# A nanobody on the V89–D93 strand of a putative pre-16S rRNA nuclease

## The site and the starting interface

The target was a putative pre-16S rRNA nuclease from a Paceibacterota bacterium, and the binder was a nanobody. The site set a mixed chemical problem. A greasy strand, V89 to V92, ran beside a helix that offered L75 and A71, with L132 at another edge. Around these lay charged residues: E67, E79, D88 and D93 were acidic, K72 and K82 basic. A binder had to cover the greasy surface without stranding those charges. Every statement about binding here was inferred from predicted structures; nothing was measured.

Residues are numbered sequentially along each chain shown.

Target sequence: MSIILAIDYGLARIGLAISYVGLAEPLKVIKNDLTASKLNIGDQALEEIKNIIEKEKVEKIVLGISEQEMAKKTLEFSEHLKSLFSLDVILVDEALSSYEVEQRLKELPKKNRRQAIDHYAAAIILENYLDLC

Starting nanobody: QVQLQESGGGLVQAGGSLRLSCAASGRTSGLVAMGWFRQAPGKEREFVAAVLWKVDTTYNADSVKGRFTISRDNAKNTVSLQMNSLKPEDTAVYYCAAWRMLPLGTPSPQYWGQGTQVTVSS

Folding the sequences together gives this model.
Amino acid sequence: MSIILAIDYGLARIGLAISYVGLAEPLKVIKNDLTASKLNIGDQALEEIKNIIEKEKVEKIVLGISEQEMAKKTLEFSEHLKSLFSLDVILVDEALSSYEVEQRLKELPKKNRRQAIDHYAAAIILENYLDLC
Amino acid sequence: QVQLQESGGGLVQAGGSLRLSCAASGRTSGLVAMGWFRQAPGKEREFVAAVLWKVDTTYNADSVKGRFTISRDNAKNTVSLQMNSLKPEDTAVYYCAAWRMLPLGTPSPQYWGQGTQVTVSS
Repeated sequence: MSIILAIDYGLARIGLAISYVGLAEPLKVIKNDLTASKLNIGDQALEEIKNIIEKEKVEKIVLGISEQEMAKKTLEFSEHLKSLFSLDVILVDEALSSYEVEQRLKELPKKNRRQAIDHYAAAIILENYLDLC
Repeated sequence: QVQLQESGGGLVQAGGSLRLSCAASGRTSGLVAMGWFRQAPGKEREFVAAVLWKVDTTYNADSVKGRFTISRDNAKNTVSLQMNSLKPEDTAVYYCAAWRMLPLGTPSPQYWGQGTQVTVSS
């Protein structure tokens, strides 16, 4: 089974989800501090992603692409990841409605809701990718 | 499912122009890109051009760069290929293609049209 990391890329926060055996799991949200950044990803955020890729032996990255200017930044980020890690990078539509995210949050215990949105969005991106496979 | 229907193929003299169009129907939400491939007799199908559906980014094969222009009309769910300065080597069946998953590097579409013949005579 391929180990797949899904990314919900944002300028302030990055949501991560992972699949080990074909089931998407929310993983974490990391801060994206762009101060002095050259590549739309902060140095600490990139190091956290690198560590996850190495630790979990990630073989493929799935990245949600949104619209307009954010889509352009996401495309730049995706090319950077492909260059740095020599992994397959696959773009899918980030057609997450606020409704879909909110429905998923209602199913979580209350203590988990304050942590959930970006990595939960990444898990939905990953679920959608897996359904296409 | 997504259905793709090409139009605009035909016979044209070398140096001439043609405009291909492709209309997408069915479950078109979630498409990431649309584009064109072509297949000449006895050859493998090859990439021609693609455009991202939500941003103004286009890709062109080197063999058609500067001569072919891809464009999209999201309101009509169509993609068009303007082909100028046509050469006999451009003779092929041209296939519309669409992606829900777009691998960087070597694109592999999930949906294909039926194809339209383009013939360039000298």

In the starting model, the binder's CDR3 ran along the target strand. L102 and L104 made backbone-to-backbone hydrogen bonds with L91 and V89, while M101 and R100 reached L132. From CDR2, L52 and T57 covered L75, V55 touched A71, and K54 formed a salt bridge with D93. V32 in CDR1 sat against V92 and D93.

## The strand at V89–L91 and its flanks

The first candidate carried L102W and T106R, both in CDR3, and the predicted effect was positive. L102 had packed against the target's L91, and W102 kept both that packing and the backbone hydrogen bond. Tryptophan's broad aromatic surface may have covered L91 more fully. Residue 106 had no steady target contact before or after, and the two substitutions were not separated. K54 also gained contact with S66, and M101 with I90. This candidate became the reference.

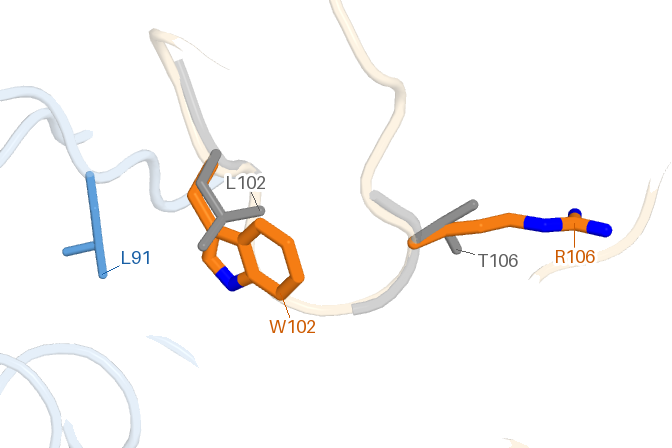
L102W and T106R in close-up near target residue L91, with the old side chains gray, the new ones orange and the target blue. In every panel, a dashed line is a polar contact in that particular model; the text follows the consensus of the predictions, so the two can differ.

V55I and Y59R, both in CDR2, came next; the predicted effect was strongly negative. In the reference, V55 lay against A71 and K72, while Y59 only grazed L75 and E79. The model gave no reliable placement for the variant, so its new contacts are unknown. Arginine's charge may have been a poor neighbor for L75, but V55I could equally have contributed. The reference stayed.

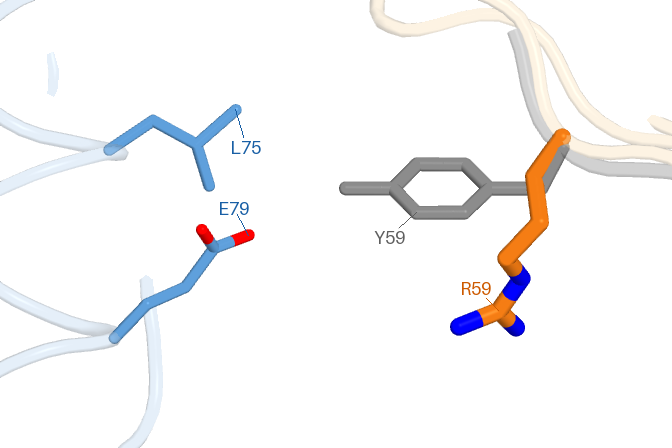
Y59R laid onto the earlier design's pose, with target residues L75 and E79.

With L52R in CDR2 and L104Y in CDR3, the predicted effect was again strongly negative. L52 had covered L75, and L104 had nestled among S78, E79, K82, V89 and L91 while its backbone bonded to that of V89. The prediction no longer settled on a dependable interface. A charge facing L75 and a bulkier ring at position 104 were both plausible causes, and the pair could not be untangled. The reference was unchanged.

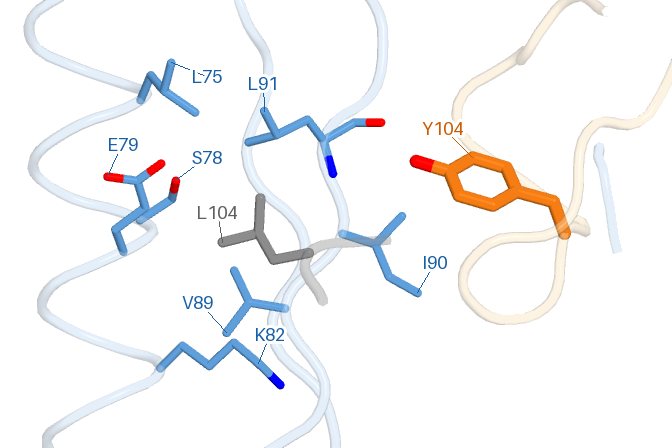
L104Y laid onto the earlier design's pose, with target residues including S78, E79, K82, V89 and L91.

The following candidate combined V32R in CDR1 with L104V in CDR3, and its predicted effect was strongly negative. V32 had packed on V92 and D93, and L104 had filled the same greasy spot as before. No trustworthy pose emerged. Arginine could in principle have answered D93's charge, but it is much larger than valine, while V104 is smaller than leucine; either change in size may have hurt. The reference was kept.

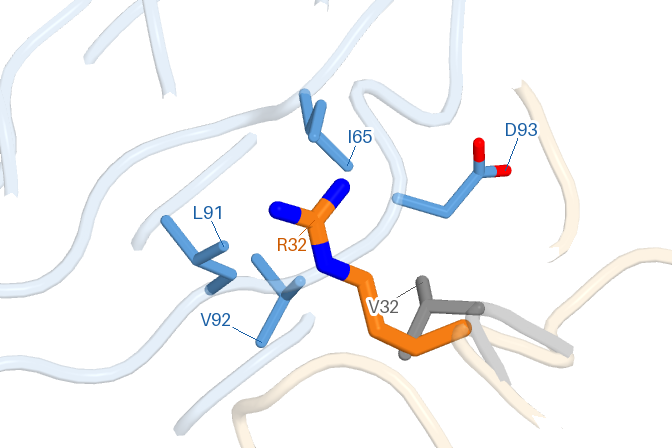
V32R laid onto the earlier design's pose, with target residues I65, L91, V92 and D93.

## The CDR2 face over L75

Y59H was tested alone, and the predicted effect was negative, though not drastically so. Y59 had sat at the margin of L75 and E79; H59 held no steady contact with the target, and nearby T57 lost its packing on L75. Histidine is smaller and more polar than tyrosine, which probably made it a weaker partner for this greasy edge. The reference did not change.

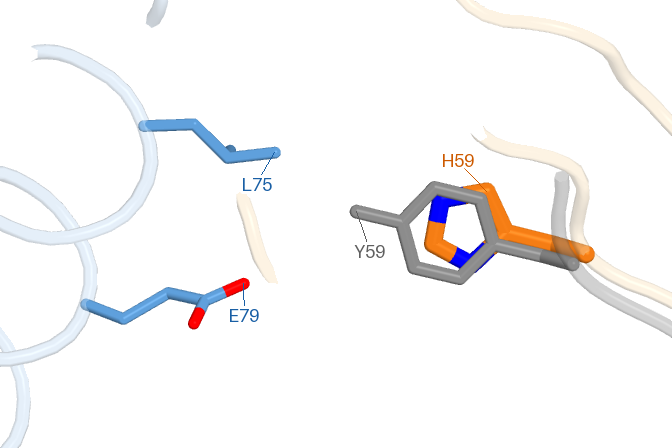
Y59H in close-up, with target residues L75 and E79.

A candidate with T57I in CDR2 and R100L in CDR3 had a strongly negative predicted effect. T57 had rested on L75 and R100 on L132. The resulting model was too uncertain to read contacts from. Isoleucine facing L75 looks chemically reasonable, so the loss of R100's charge may have mattered more, but this pair alone could not show it. The reference remained in place.

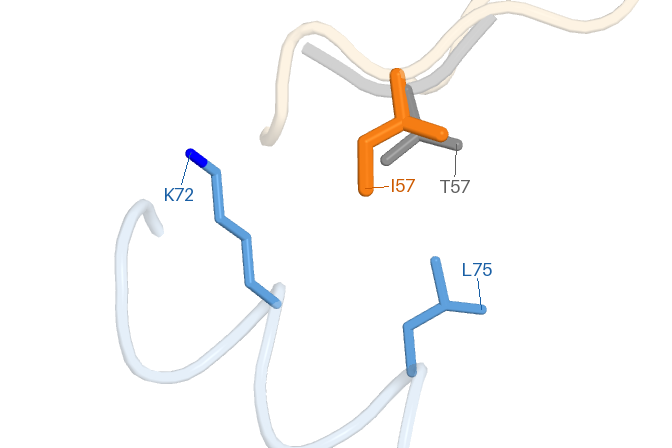
T57I laid onto the earlier design's pose, with target residues K72 and L75.

G30V, T57W and G105D were then made together, and the predicted effect was strongly negative. G30 had skirted D93, T57 had packed on L75, and G105 had come near K82. Confidence in the binding pose was lost. All three new side chains were larger than the ones they replaced, so crowding is a fair suspicion, with no way to assign it to one position. The earlier reference was retained.

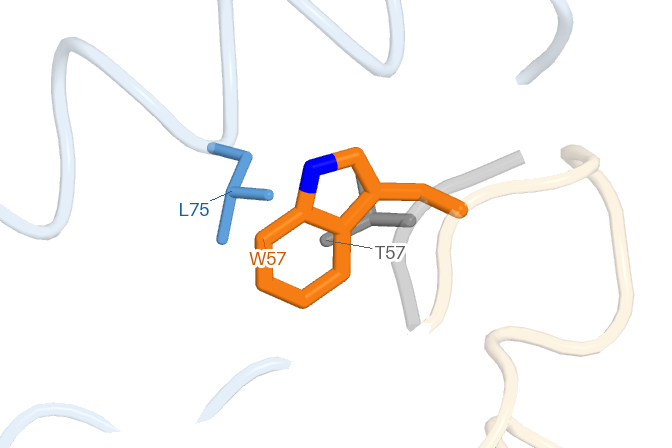
T57W laid onto the earlier design's pose, with target residue L75.

## The charged corner at E67 and D93

K54R, a single substitution in CDR2, had a negative predicted effect. K54 had packed on S66 and E67, bridged to D93 and shared a backbone-to-backbone hydrogen bond with Q68. R54 kept all of this, added packing on I65 and gained a salt bridge with E67. The only listed loss was M101's contact with I90. The contacts therefore do not explain the result: more of them did not mean a better prediction. The reference stood.

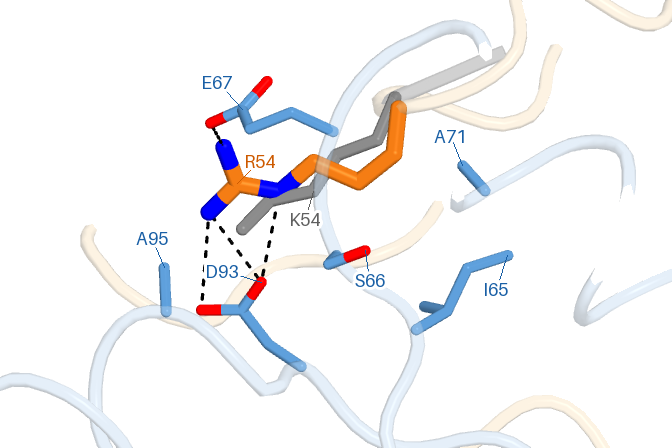
K54R in close-up, with target residues including I65, S66, E67 and D93.

G30A, L52S and V55T spanned CDR1 and CDR2, and together their predicted effect was strongly negative. L52 had covered L75, V55 had packed on A71 and K72, and G30 had only brushed D93. The interface could not be placed with confidence. Serine and threonine are more polar than the leucine and valine they replaced, which probably suited L75 and A71 less well, although G30A was not ruled out. Nothing was carried forward.

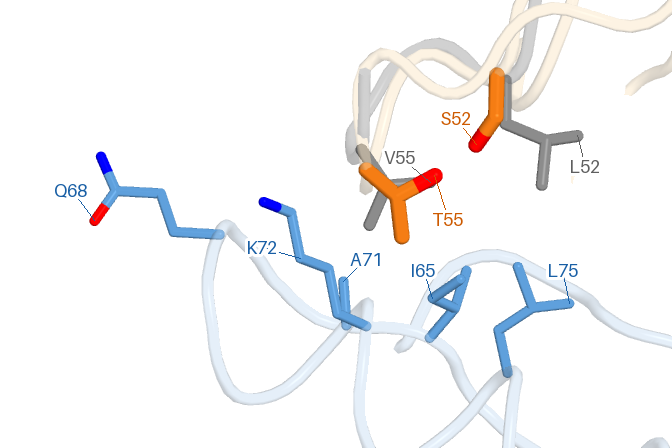
V55T and L52S laid onto the earlier design's pose, with target residues including A71, K72 and L75.

The next candidate joined G30N, T57I and R100Q, with a strongly negative predicted effect. The residues replaced had approached D93, packed on L75 and packed on L132, respectively. Once more the model offered no reliable contacts. As with R100L, the charge at position 100 was gone, a possible cause; T57I was also shared with that earlier candidate, so the doubt remained. The reference was not replaced.

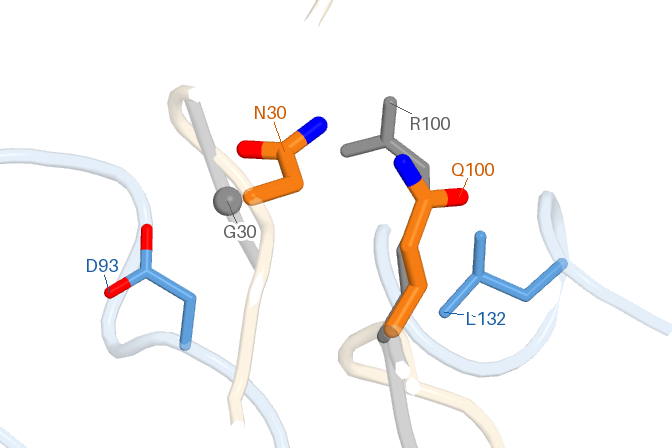
R100Q and G30N laid onto the earlier design's pose, with target residues D93 and L132.

## The greasy spot filled by residue 104

L104I was made alone, and its predicted effect was positive. I104 kept the packing on S78, E79, K82, V89 and L91, along with the backbone hydrogen bond to V89. Elsewhere, M101 gained contact with V92. Isoleucine is as greasy as leucine and the same size but branches differently, so it may simply have fitted better; the near-identical contacts do not prove it. This candidate became the new reference.

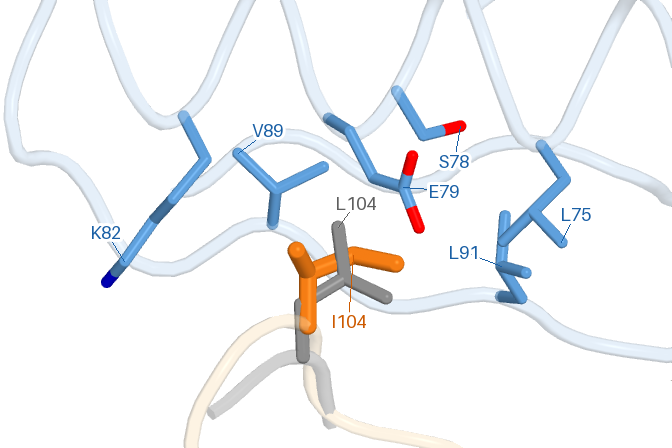
L104I in close-up, with target residues including S78, E79, K82, V89 and L91.

L52I, R100N and the return substitution I104L were combined, and the predicted effect was strongly negative. L52 had packed on L75, R100 on L132, and I104 in its spot beside V89. The model lost a dependable pose. Leucine at 104 had supported a confident interface earlier, so I104L alone seems unlikely to account for so large a drop. L52I and the loss of R100's charge remained joint suspects. The reference held.

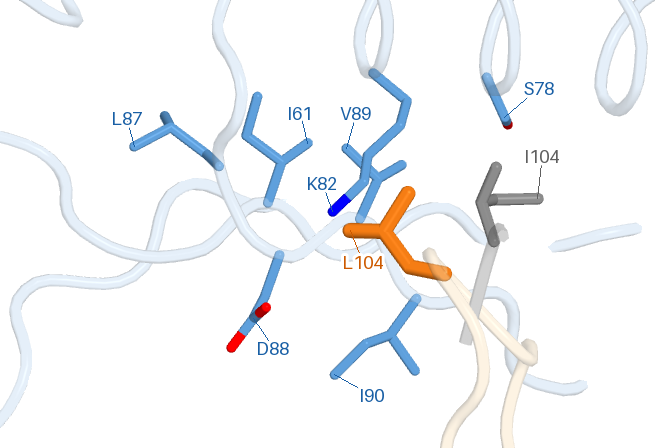
I104L laid onto the earlier design's pose, with target residues including S78, K82, V89 and I90.

V32W stood alone in CDR1, and the predicted effect was strongly negative. V32 had packed on V92 and D93; with W32, no credible arrangement was recovered. Tryptophan is greasy enough for V92 but far bulkier than valine, so limited room is the likeliest reading, and it would also fit the earlier V32R candidate. The reference was left as it was.

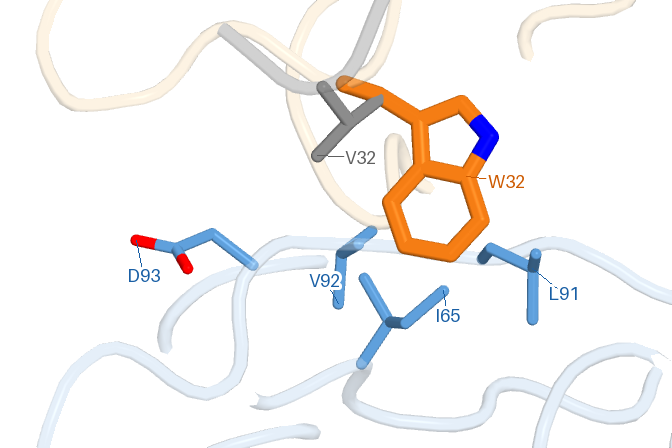
V32W laid onto the earlier design's pose, with target residues I65, L91, V92 and D93.

## The CDR3 loop from D88 to L91

W99A, P103I and P107F, all in CDR3, had a positive predicted effect as a group. Residues 99 and 107 had no steady target contact before or after. P103 had skimmed V89 and I90, and I103 did the same while also nearing D88. M101 lost its contact with V92. These small shifts do not explain the gain, which may have come from the loop's own shape, and no single substitution can claim it. This candidate became the reference.

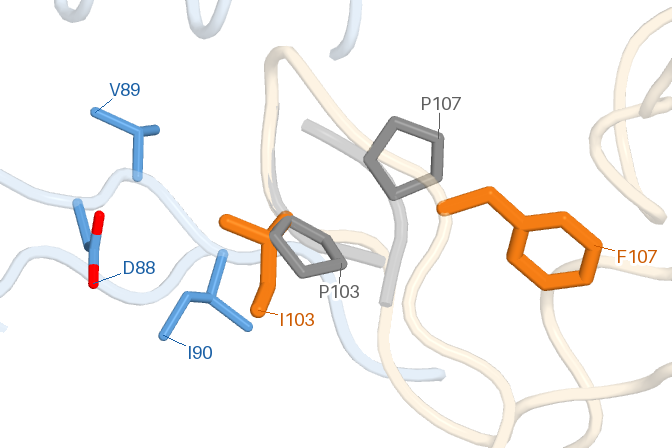
P103I and P107F in close-up, with target residues D88, V89 and I90.

G30N and W102Y were paired, and the predicted effect was neutral. N30 stayed at the fringe of D93, as G30 had. Y102 preserved the packing on L91 and the backbone hydrogen bond, and I103 gained contact with D88. Tyrosine, also aromatic, apparently served about as well as tryptophan. The reference was not updated.

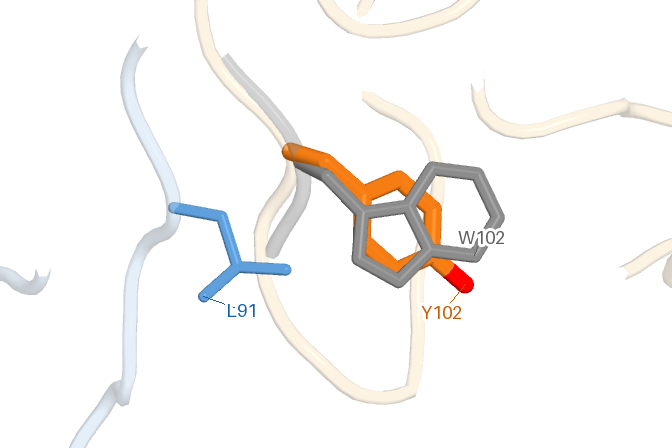
W102Y in close-up, with target residue L91.

W102M, tested alone, had a negative predicted effect. M102 kept the backbone hydrogen bond to L91 but lost the side-chain packing there, although I103 again gained contact with D88. Methionine is flexible and lacks a ring, so it probably covered L91 less steadily. The reference was unchanged.

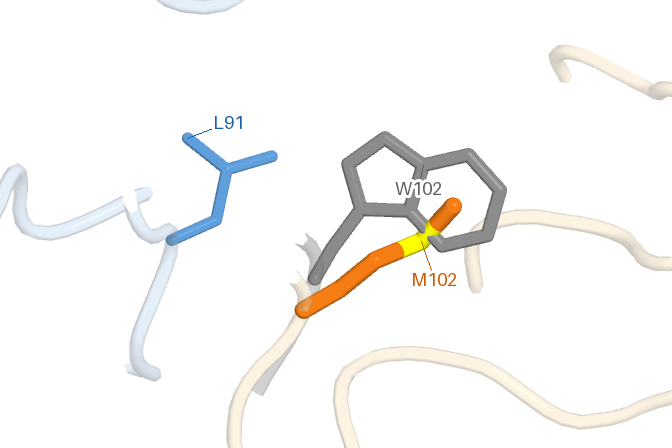
W102M in close-up, with target residue L91.

## The final design and what this target wants

The best design overall was the candidate that added W99A, P103I and P107F to L102W, T106R and L104I. Compared with the starting nanobody, its predicted effect was strongly positive, and its modelled interface was confident.

Final nanobody: QVQLQESGGGLVQAGGSLRLSCAASGRTSGLVAMGWFRQAPGKEREFVAAVLWKVDTTYNADSVKGRFTISRDNAKNTVSLQMNSLKPEDTAVYYCAAARMWIIGRFSPQYWGQGTQVTVSS

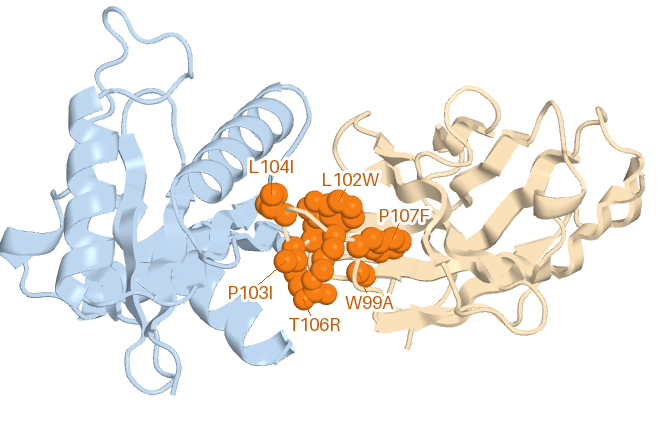
The whole final complex, with the target pale blue, the binder pale orange and the side chains that differ from the start shown as orange spheres.

The predictions favored a CDR3 that paired its backbone with V89 and L91 on the target strand and covered them with greasy side chains. At position 104 they favored isoleucine, with leucine workable; tyrosine and valine appeared only in failed pairs, so the case against them is weaker. At 102 an aromatic residue looked best, and methionine was less favored.

Over L75, they favored keeping L52, T57 and Y59. Y59H was unfavorable by itself, while the other changes at these positions were always tested in combination. V55 against A71 carries the same caution. Near V92 and D93, a small V32 was favored and tryptophan was clearly disfavored. K54 was preferred to arginine despite arginine's extra contacts. R100 beside L132 is best kept, since every candidate that removed its charge fared much worse, though never with that change alone.

The predictions therefore advise against bulk at 32, and they urge caution with charged or polar replacements facing L75. They also warn against judging a substitution by its number of contacts.